# Side-chain swaps in a minibinder against a RidA family protein

Our target is a RidA family protein.

Target sequence: MTKTVIHTDNAPAAIGTYSQAIKAGNTVYVSGQIPLDPKTMELVEGFEEQTVQVFENLKAVIEASGGYLHDVAKLNIFLTDLSHFAKVNEIMGRYFTQPYPARAAIGVAALPKGAQVEMDAIVVLE

Starting minibinder sequence: RPDLTASARRRGDKMHIQVEFKHDDFWYPAYGVVDADKKFVRVTREVPDPKNPDKIDTLTFDFEVDSKNETVKLLN

All the structures and binding effects we discuss are computed, and none has been measured.

## Round 1: P29→V

We begin on the binder's third strand with P29→V, where the proline rests against the target's Y95.

The predicted outcome for engagement of the target is a large improvement, so this design becomes the reference, the best so far, on which we build. V29 keeps the Y95 contact and adds a backbone-to-backbone hydrogen bond with the target's R94. Proline has no amide hydrogen to donate, while valine has one and suits a strand, which probably explains the gain.

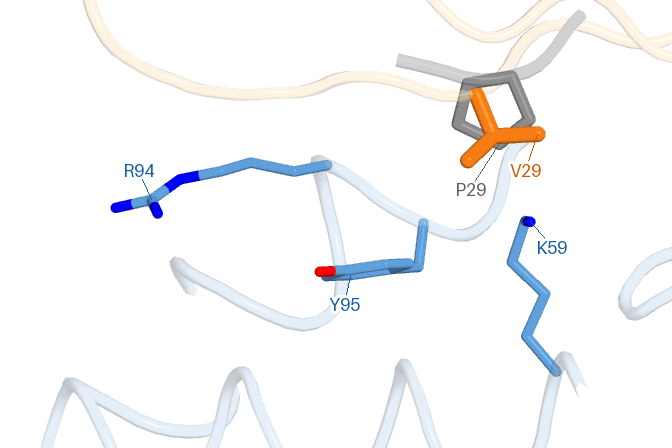
P29→V beside target K59, R94 and Y95, with the old side chain gray, the new one orange and target residues blue. Throughout, dashed lines are the polar contacts of just the one model drawn; a bond that most other predictions lack is treated as absent in the text.

## Round 2: Y31→F + R45→D

On strand three, binder Y31 lies against target Y68 and H70. On strand four, R45 hydrogen-bonds to the target backbone at G93 and R94 and leans on T97.

In this binder, Y31→F + R45→D does not appreciably alter predicted binding, and the reference stands. F31 touches target Y68, L69 and H70, while D45 loses the hydrogen bonds and only grazes T97. Extra packing may offset that loss, but we cannot separate the swaps.

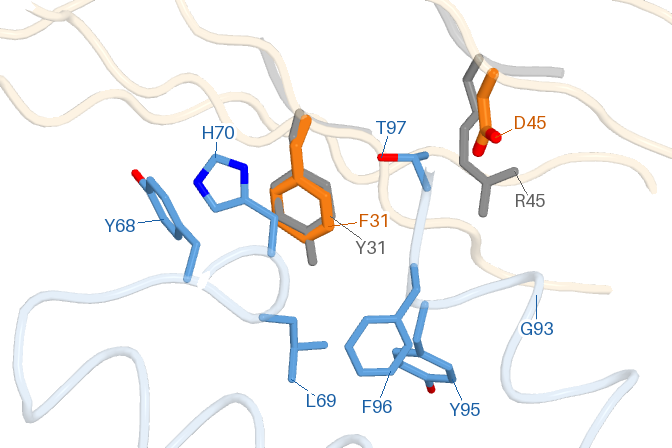
Y31→F + R45→D with target Y68, L69, H70, G93 and T97.

## Round 3: R45→H

Now R45→H alone replaces the arginine that bonds to the backbone of target G93 and R94.

The computed consequence is preserved binding, and we keep the reference. Histidine makes the same hydrogen bonds and sits against target R94 and T97, so another donor can apparently do this job.

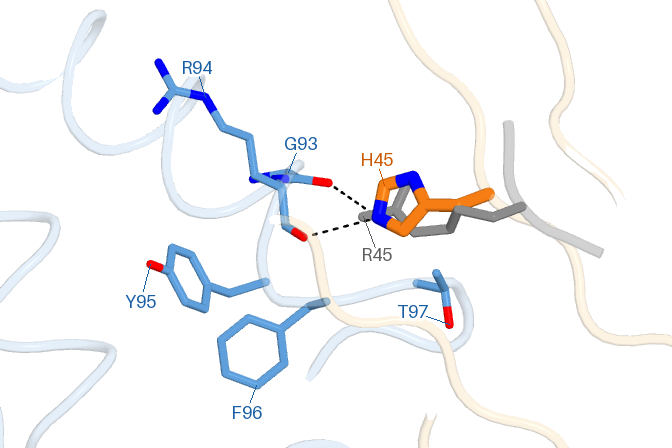
R45→H with the target stretch from G93 to T97.

## Round 4: F26→H

F26→H changes a ring on strand three that lies against the target's R94.

The swap is predicted to be favorable for binding, and it joins the reference. H26 still rests on R94 and now hydrogen-bonds to it. Elsewhere, binder R1 gains a salt bridge with target E56, while approaching the positive K59. A ring with polar atoms plausibly suits an arginine neighbor better than plain hydrocarbon does.

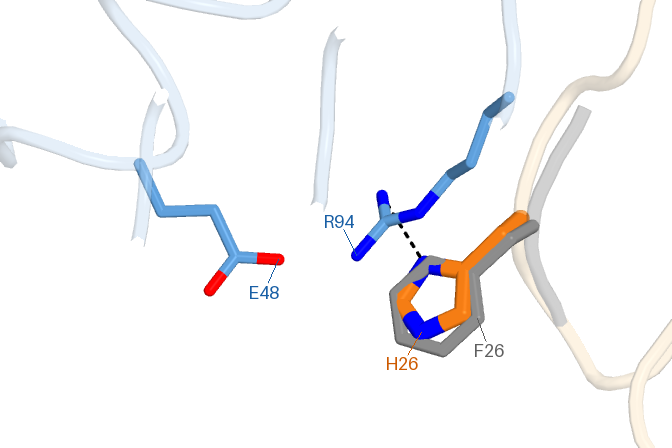
F26→H near target E48 and R94.

## Round 5: R9→L + Y31→L

Binder R9, on strand one, hydrogen-bonds to the target backbone at E63, G66 and G67 and lies along Y68. In the current reference, Y31 touches target Y68, L69 and H70 and bonds to the backbone of Y95.

The modelled outcome of R9→L + Y31→L is a loss of engagement, so both are dropped. L9 retains only Y68, and L31 only H70. Leucine side chains cannot hydrogen-bond, and here they also cover less surface. Either swap could be responsible.

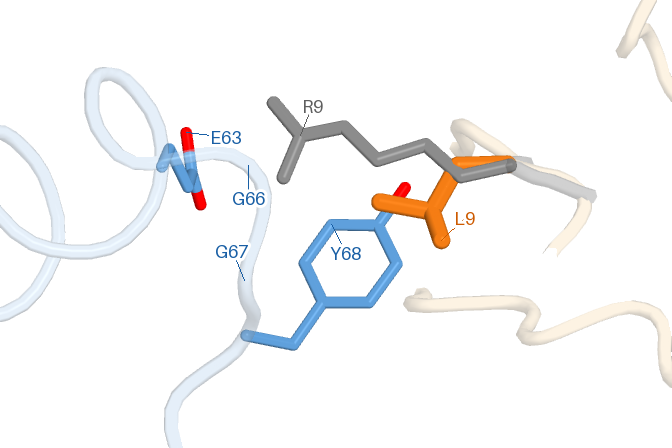
R9→L with target E63, G66, G67 and Y68.

## Round 6: R11→Q

Further along strand one, R11→Q replaces an arginine that forms a salt bridge with target D71 and touches E126, the last residue of the target chain.

In this binder, the swap reduces predicted binding and is set aside. Glutamine hydrogen-bonds to the E126 backbone, but the D71 bridge is gone, as are binder R1's bridge to target E56 and R9's bond to target G67. A neutral hydrogen bond seems a poor substitute for the charge pair.

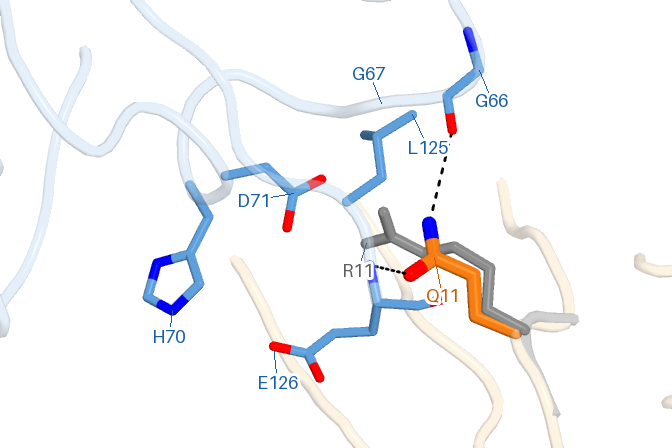
R11→Q with target D71, L125 and E126.

## Round 7: R45→T

With R45→T we return to the arginine that reaches the target backbone at G93 and R94.

The expected consequence is weakened binding, so R45 stays. Threonine just brushes target T97 and is probably too short to make those bonds. Aspartate also loses them in round 2 without a net penalty, but there the accompanying Y31→F may compensate.

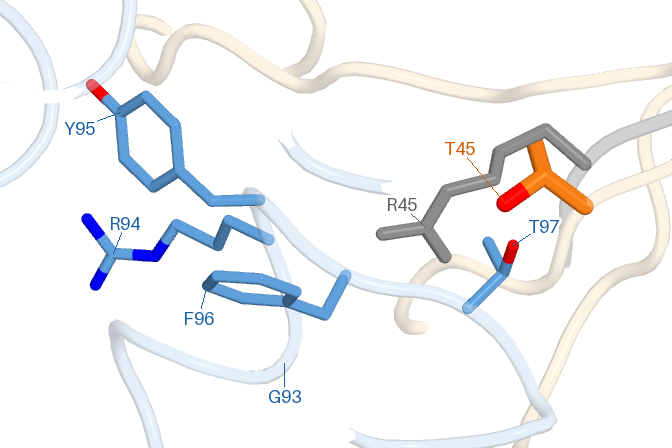
R45→T beside target G93, R94 and T97.

## Round 8: A8→L

A8→L enlarges a strand-one residue whose backbone hydrogen-bonds to the target's Y68.

The swap is computed to be unfavorable for binding, and we leave it behind. L8 hardly meets Y68, and both the backbone bond and binder R1's salt bridge disappear. The extra bulk may shift how the strand sits, so a side chain can matter even where the backbone makes the contact.

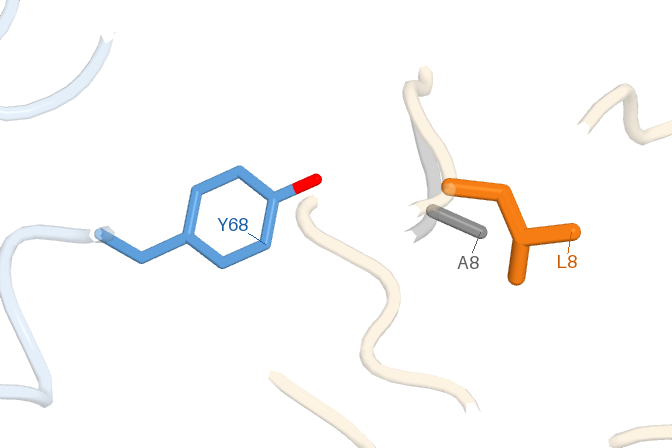
A8→L next to target Y68.

## Round 9: R11→E

R11→E reverses the charge of the binder residue paired with target D71 and touching E126.

For engagement of the target, the predicted outcome is a loss, and the reference is unchanged. E11 gives up the salt bridge and puts a negative charge against E126, which likely repels it. Binder R9 also loses its bonds to target E63 and G67, although Q18 gains one to the target's L69 backbone.

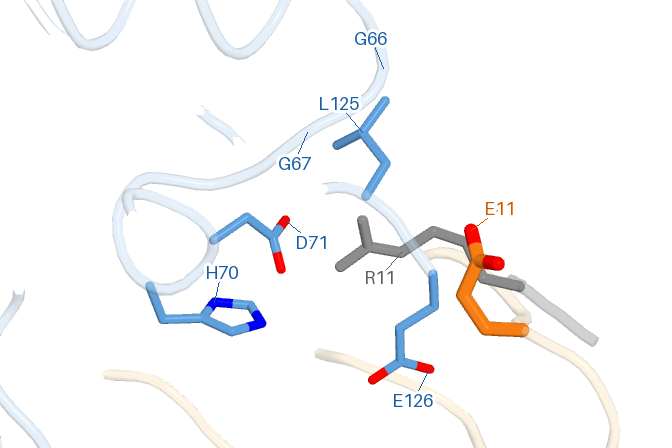
R11→E with target G67, D71 and E126.

## Round 10: V29→N

Binder V29 sits against target K59 and Y95 and pairs its backbone with that of R94. V29→N makes this position polar.

In this binder, the swap leaves modelled binding about the same, so valine stays. Asparagine keeps those contacts and adds a bond to the Y95 backbone, while binder H26 loses its bond to R94. This supports the idea that the backbone amide matters more here than the particular side chain.

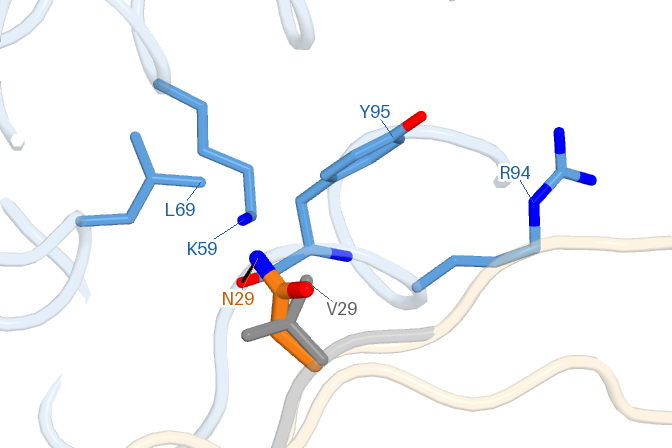
V29→N among target K59, L69, R94 and Y95.

## Round 11: R11→L

R11→L puts a hydrophobic side chain where the binder's arginine meets target D71 and E126.

The predicted consequence is greatly weakened binding, and the swap is discarded. Leucine scarcely reaches E126 and cannot pair with D71. Binder R1 and R9 also lose their links to target E56 and G67, respectively. A greasy group probably suits this acidic patch poorly, though the contacts do not explain the size of the drop.

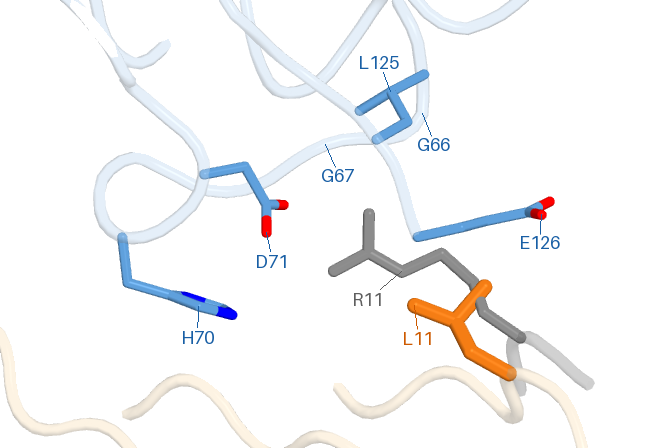
R11→L near target D71, L125 and E126.

## Round 12: Q18→Y + Y31→L

On strand two, binder Q18 hydrogen-bonds to target E63 and touches Y68. Binder Y31 spans target Y68 to H70 and bonds to the Y95 backbone.

Q18→Y + Y31→L is predicted to be unfavorable for binding, and neither is kept. Y18 lies against Y68 and H70 but lacks the E63 bond, L31 holds only H70, and binder S7 loses a bond to target Y68. Both designs containing L31 fall behind, which casts suspicion on it without isolating it.

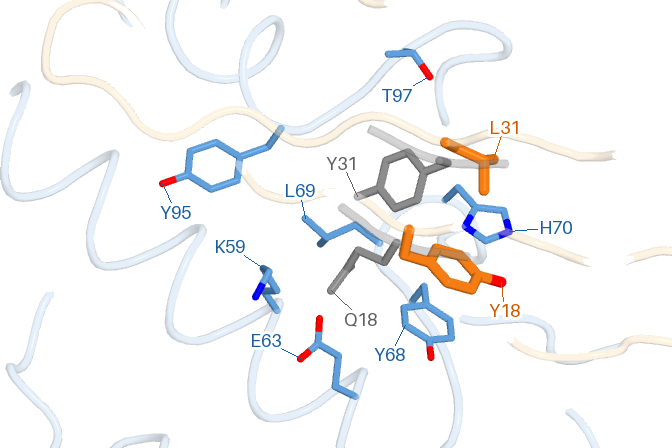
Q18→Y + Y31→L with target E63, Y68, H70 and Y95.

## Round 13: V33→F

V33→F places a ring on strand three, where valine has no lasting contact with the target.

The computed outcome for engagement is essentially no change, and the reference holds. F33 reaches target H70, and binder Y31 gains a bond to the target's L69 backbone. The contacts do not tell us why these additions bring no benefit.

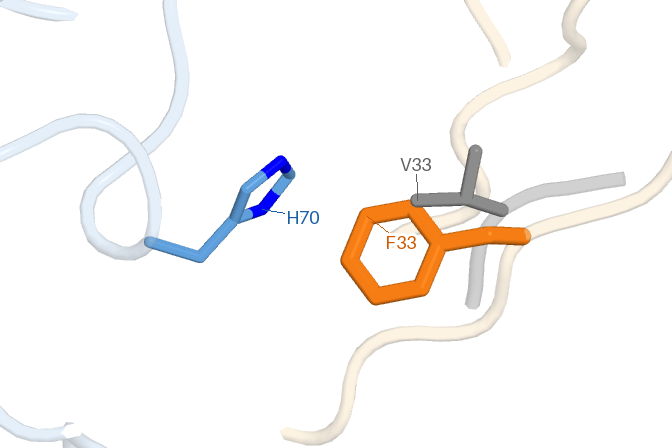
V33→F beside target H70.

## Round 14: K73→R

K73→R exchanges one positive residue for another on strand six, where the lysine makes no consistent target contact.

In this binder, the swap does not noticeably alter expected binding, and it is not carried forward. Arginine stays clear of the target too, which presumably accounts for the result.

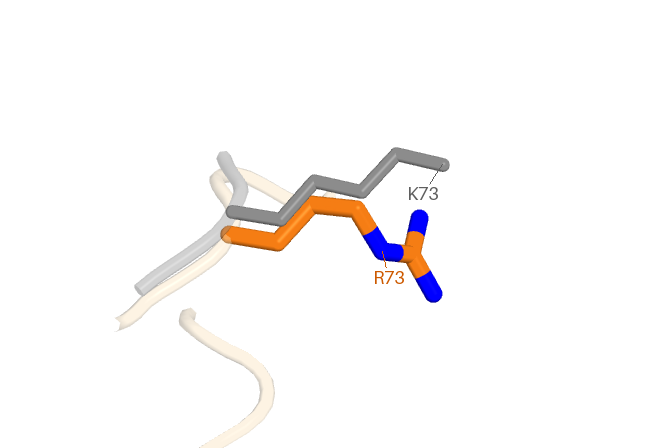
K73→R, with no target residue near enough to draw.

## Round 15: R1→N

R1→N changes the binder's first residue, in a loop, which pairs with target E56 while sitting near the like-charged K59.

The modelled consequence is preserved binding, and R1 remains. Asparagine makes no stable contact, so attraction and repulsion vanish together and may cancel. Losing this bridge is therefore unlikely to be the main cause of the earlier setbacks.

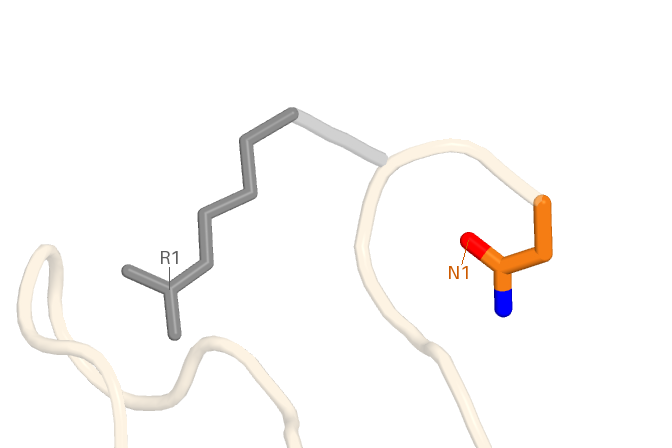
R1→N, with the old binder overlaid on the new pose and no target residue near enough to draw.

## Round 16: R11→A

R11→A trims the binder's partner for target D71 and E126 to a methyl group.

The swap is unfavorable for predicted binding, so we keep arginine. Alanine has no salt bridge and only a glancing contact with E126. Polar, acidic, hydrophobic and small replacements all lose the D71 pairing, making it the likeliest common cause.

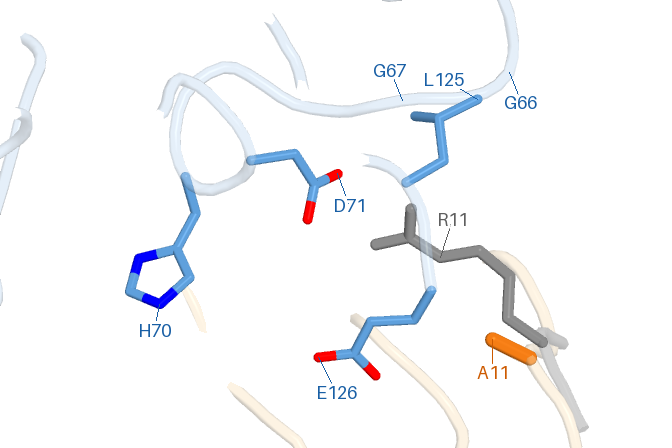
R11→A with target D71, L125 and E126.

## Round 17: Y28→Q

Y28→Q removes an aromatic ring on strand three that rests against the target's R94.

The predicted outcome for engagement is a loss, and the swap is dropped. Glutamine still touches R94, and binder R1's salt bridge lapses, so the contacts explain little. Perhaps a flat ring gives arginine a better surface than a flexible amide does.

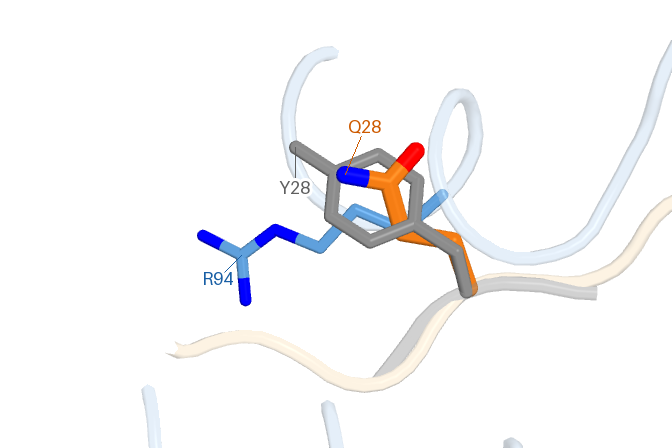
Y28→Q against target R94.

## Round 18: E20→D + Y28→W

Binder E20, on strand two, lies against target K59 and forms a salt bridge with it, but is also near the target's acidic E56 and E63. Binder Y28 rests on target R94.

In this binder, E20→D + Y28→W boosts predicted binding and gives us a new reference. D20 keeps the salt bridge and stays near E63, but is no longer close to E56. W28 lies on R94, and binder Q18 gains a bond to the target's L69 backbone. Less repulsion, a broader ring, or both could be responsible.

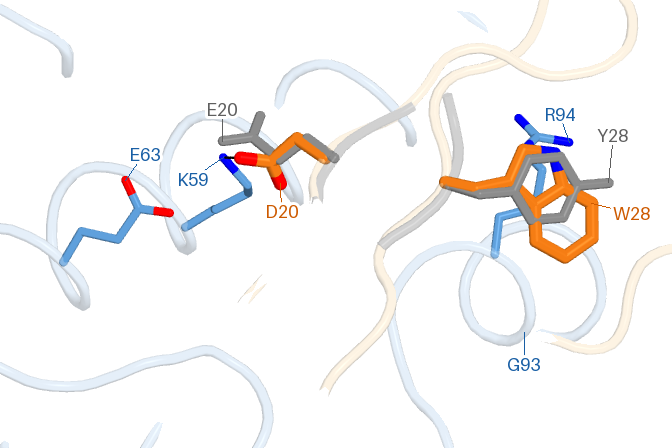
E20→D + Y28→W with target K59, E63, G93 and R94.

## E20→D + F26→H + Y28→W + P29→V together

The best design overall carries these four swaps and is predicted to bind far better than the starting one.

Final sequence: RPDLTASARRRGDKMHIQVDFKHDDHWWVAYGVVDADKKFVRVTREVPDPKNPDKIDTLTFDFEVDSKNETVKLLN

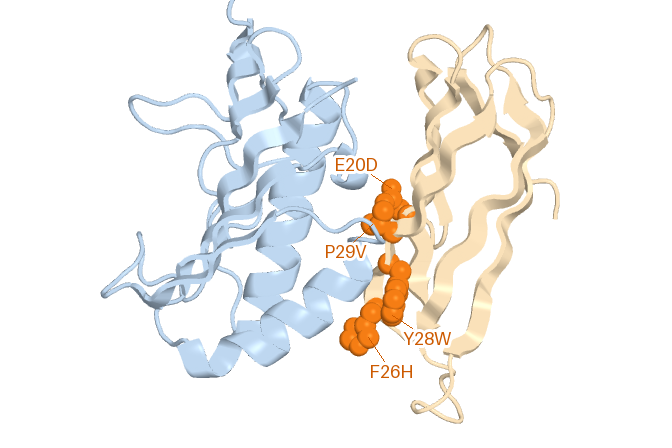
The whole final complex, with the target pale blue, the binder pale orange and the side chains that differ from the start as orange spheres.

So what does this target want? Around its R94 and Y95, the predictions favor a residue at binder position 29 with a free backbone amide, and rings at 26 and 28. Histidine is preferred to phenylalanine at 26, although its hydrogen bond is absent from the final model. At 45, they favor a donor that reaches the target backbone, such as arginine or histidine.

Around the target's Y68 and H70, the favored design keeps binder S7, a small A8, H16, the hydrogen-bonding R9 and Q18, and an aromatic residue at 31. Positions 7 and 16 are untested, and the evidence for 9, 18 and 31 comes only from paired swaps.

For charge, the predictions favor arginine at binder position 11, opposite target D71. An acid at 20 faces target K59, with aspartate favored in combination with binder W28. They argue against proline at 29, leucine at 8, threonine at 45, glutamine at 28, and every tested replacement for R11, above all leucine.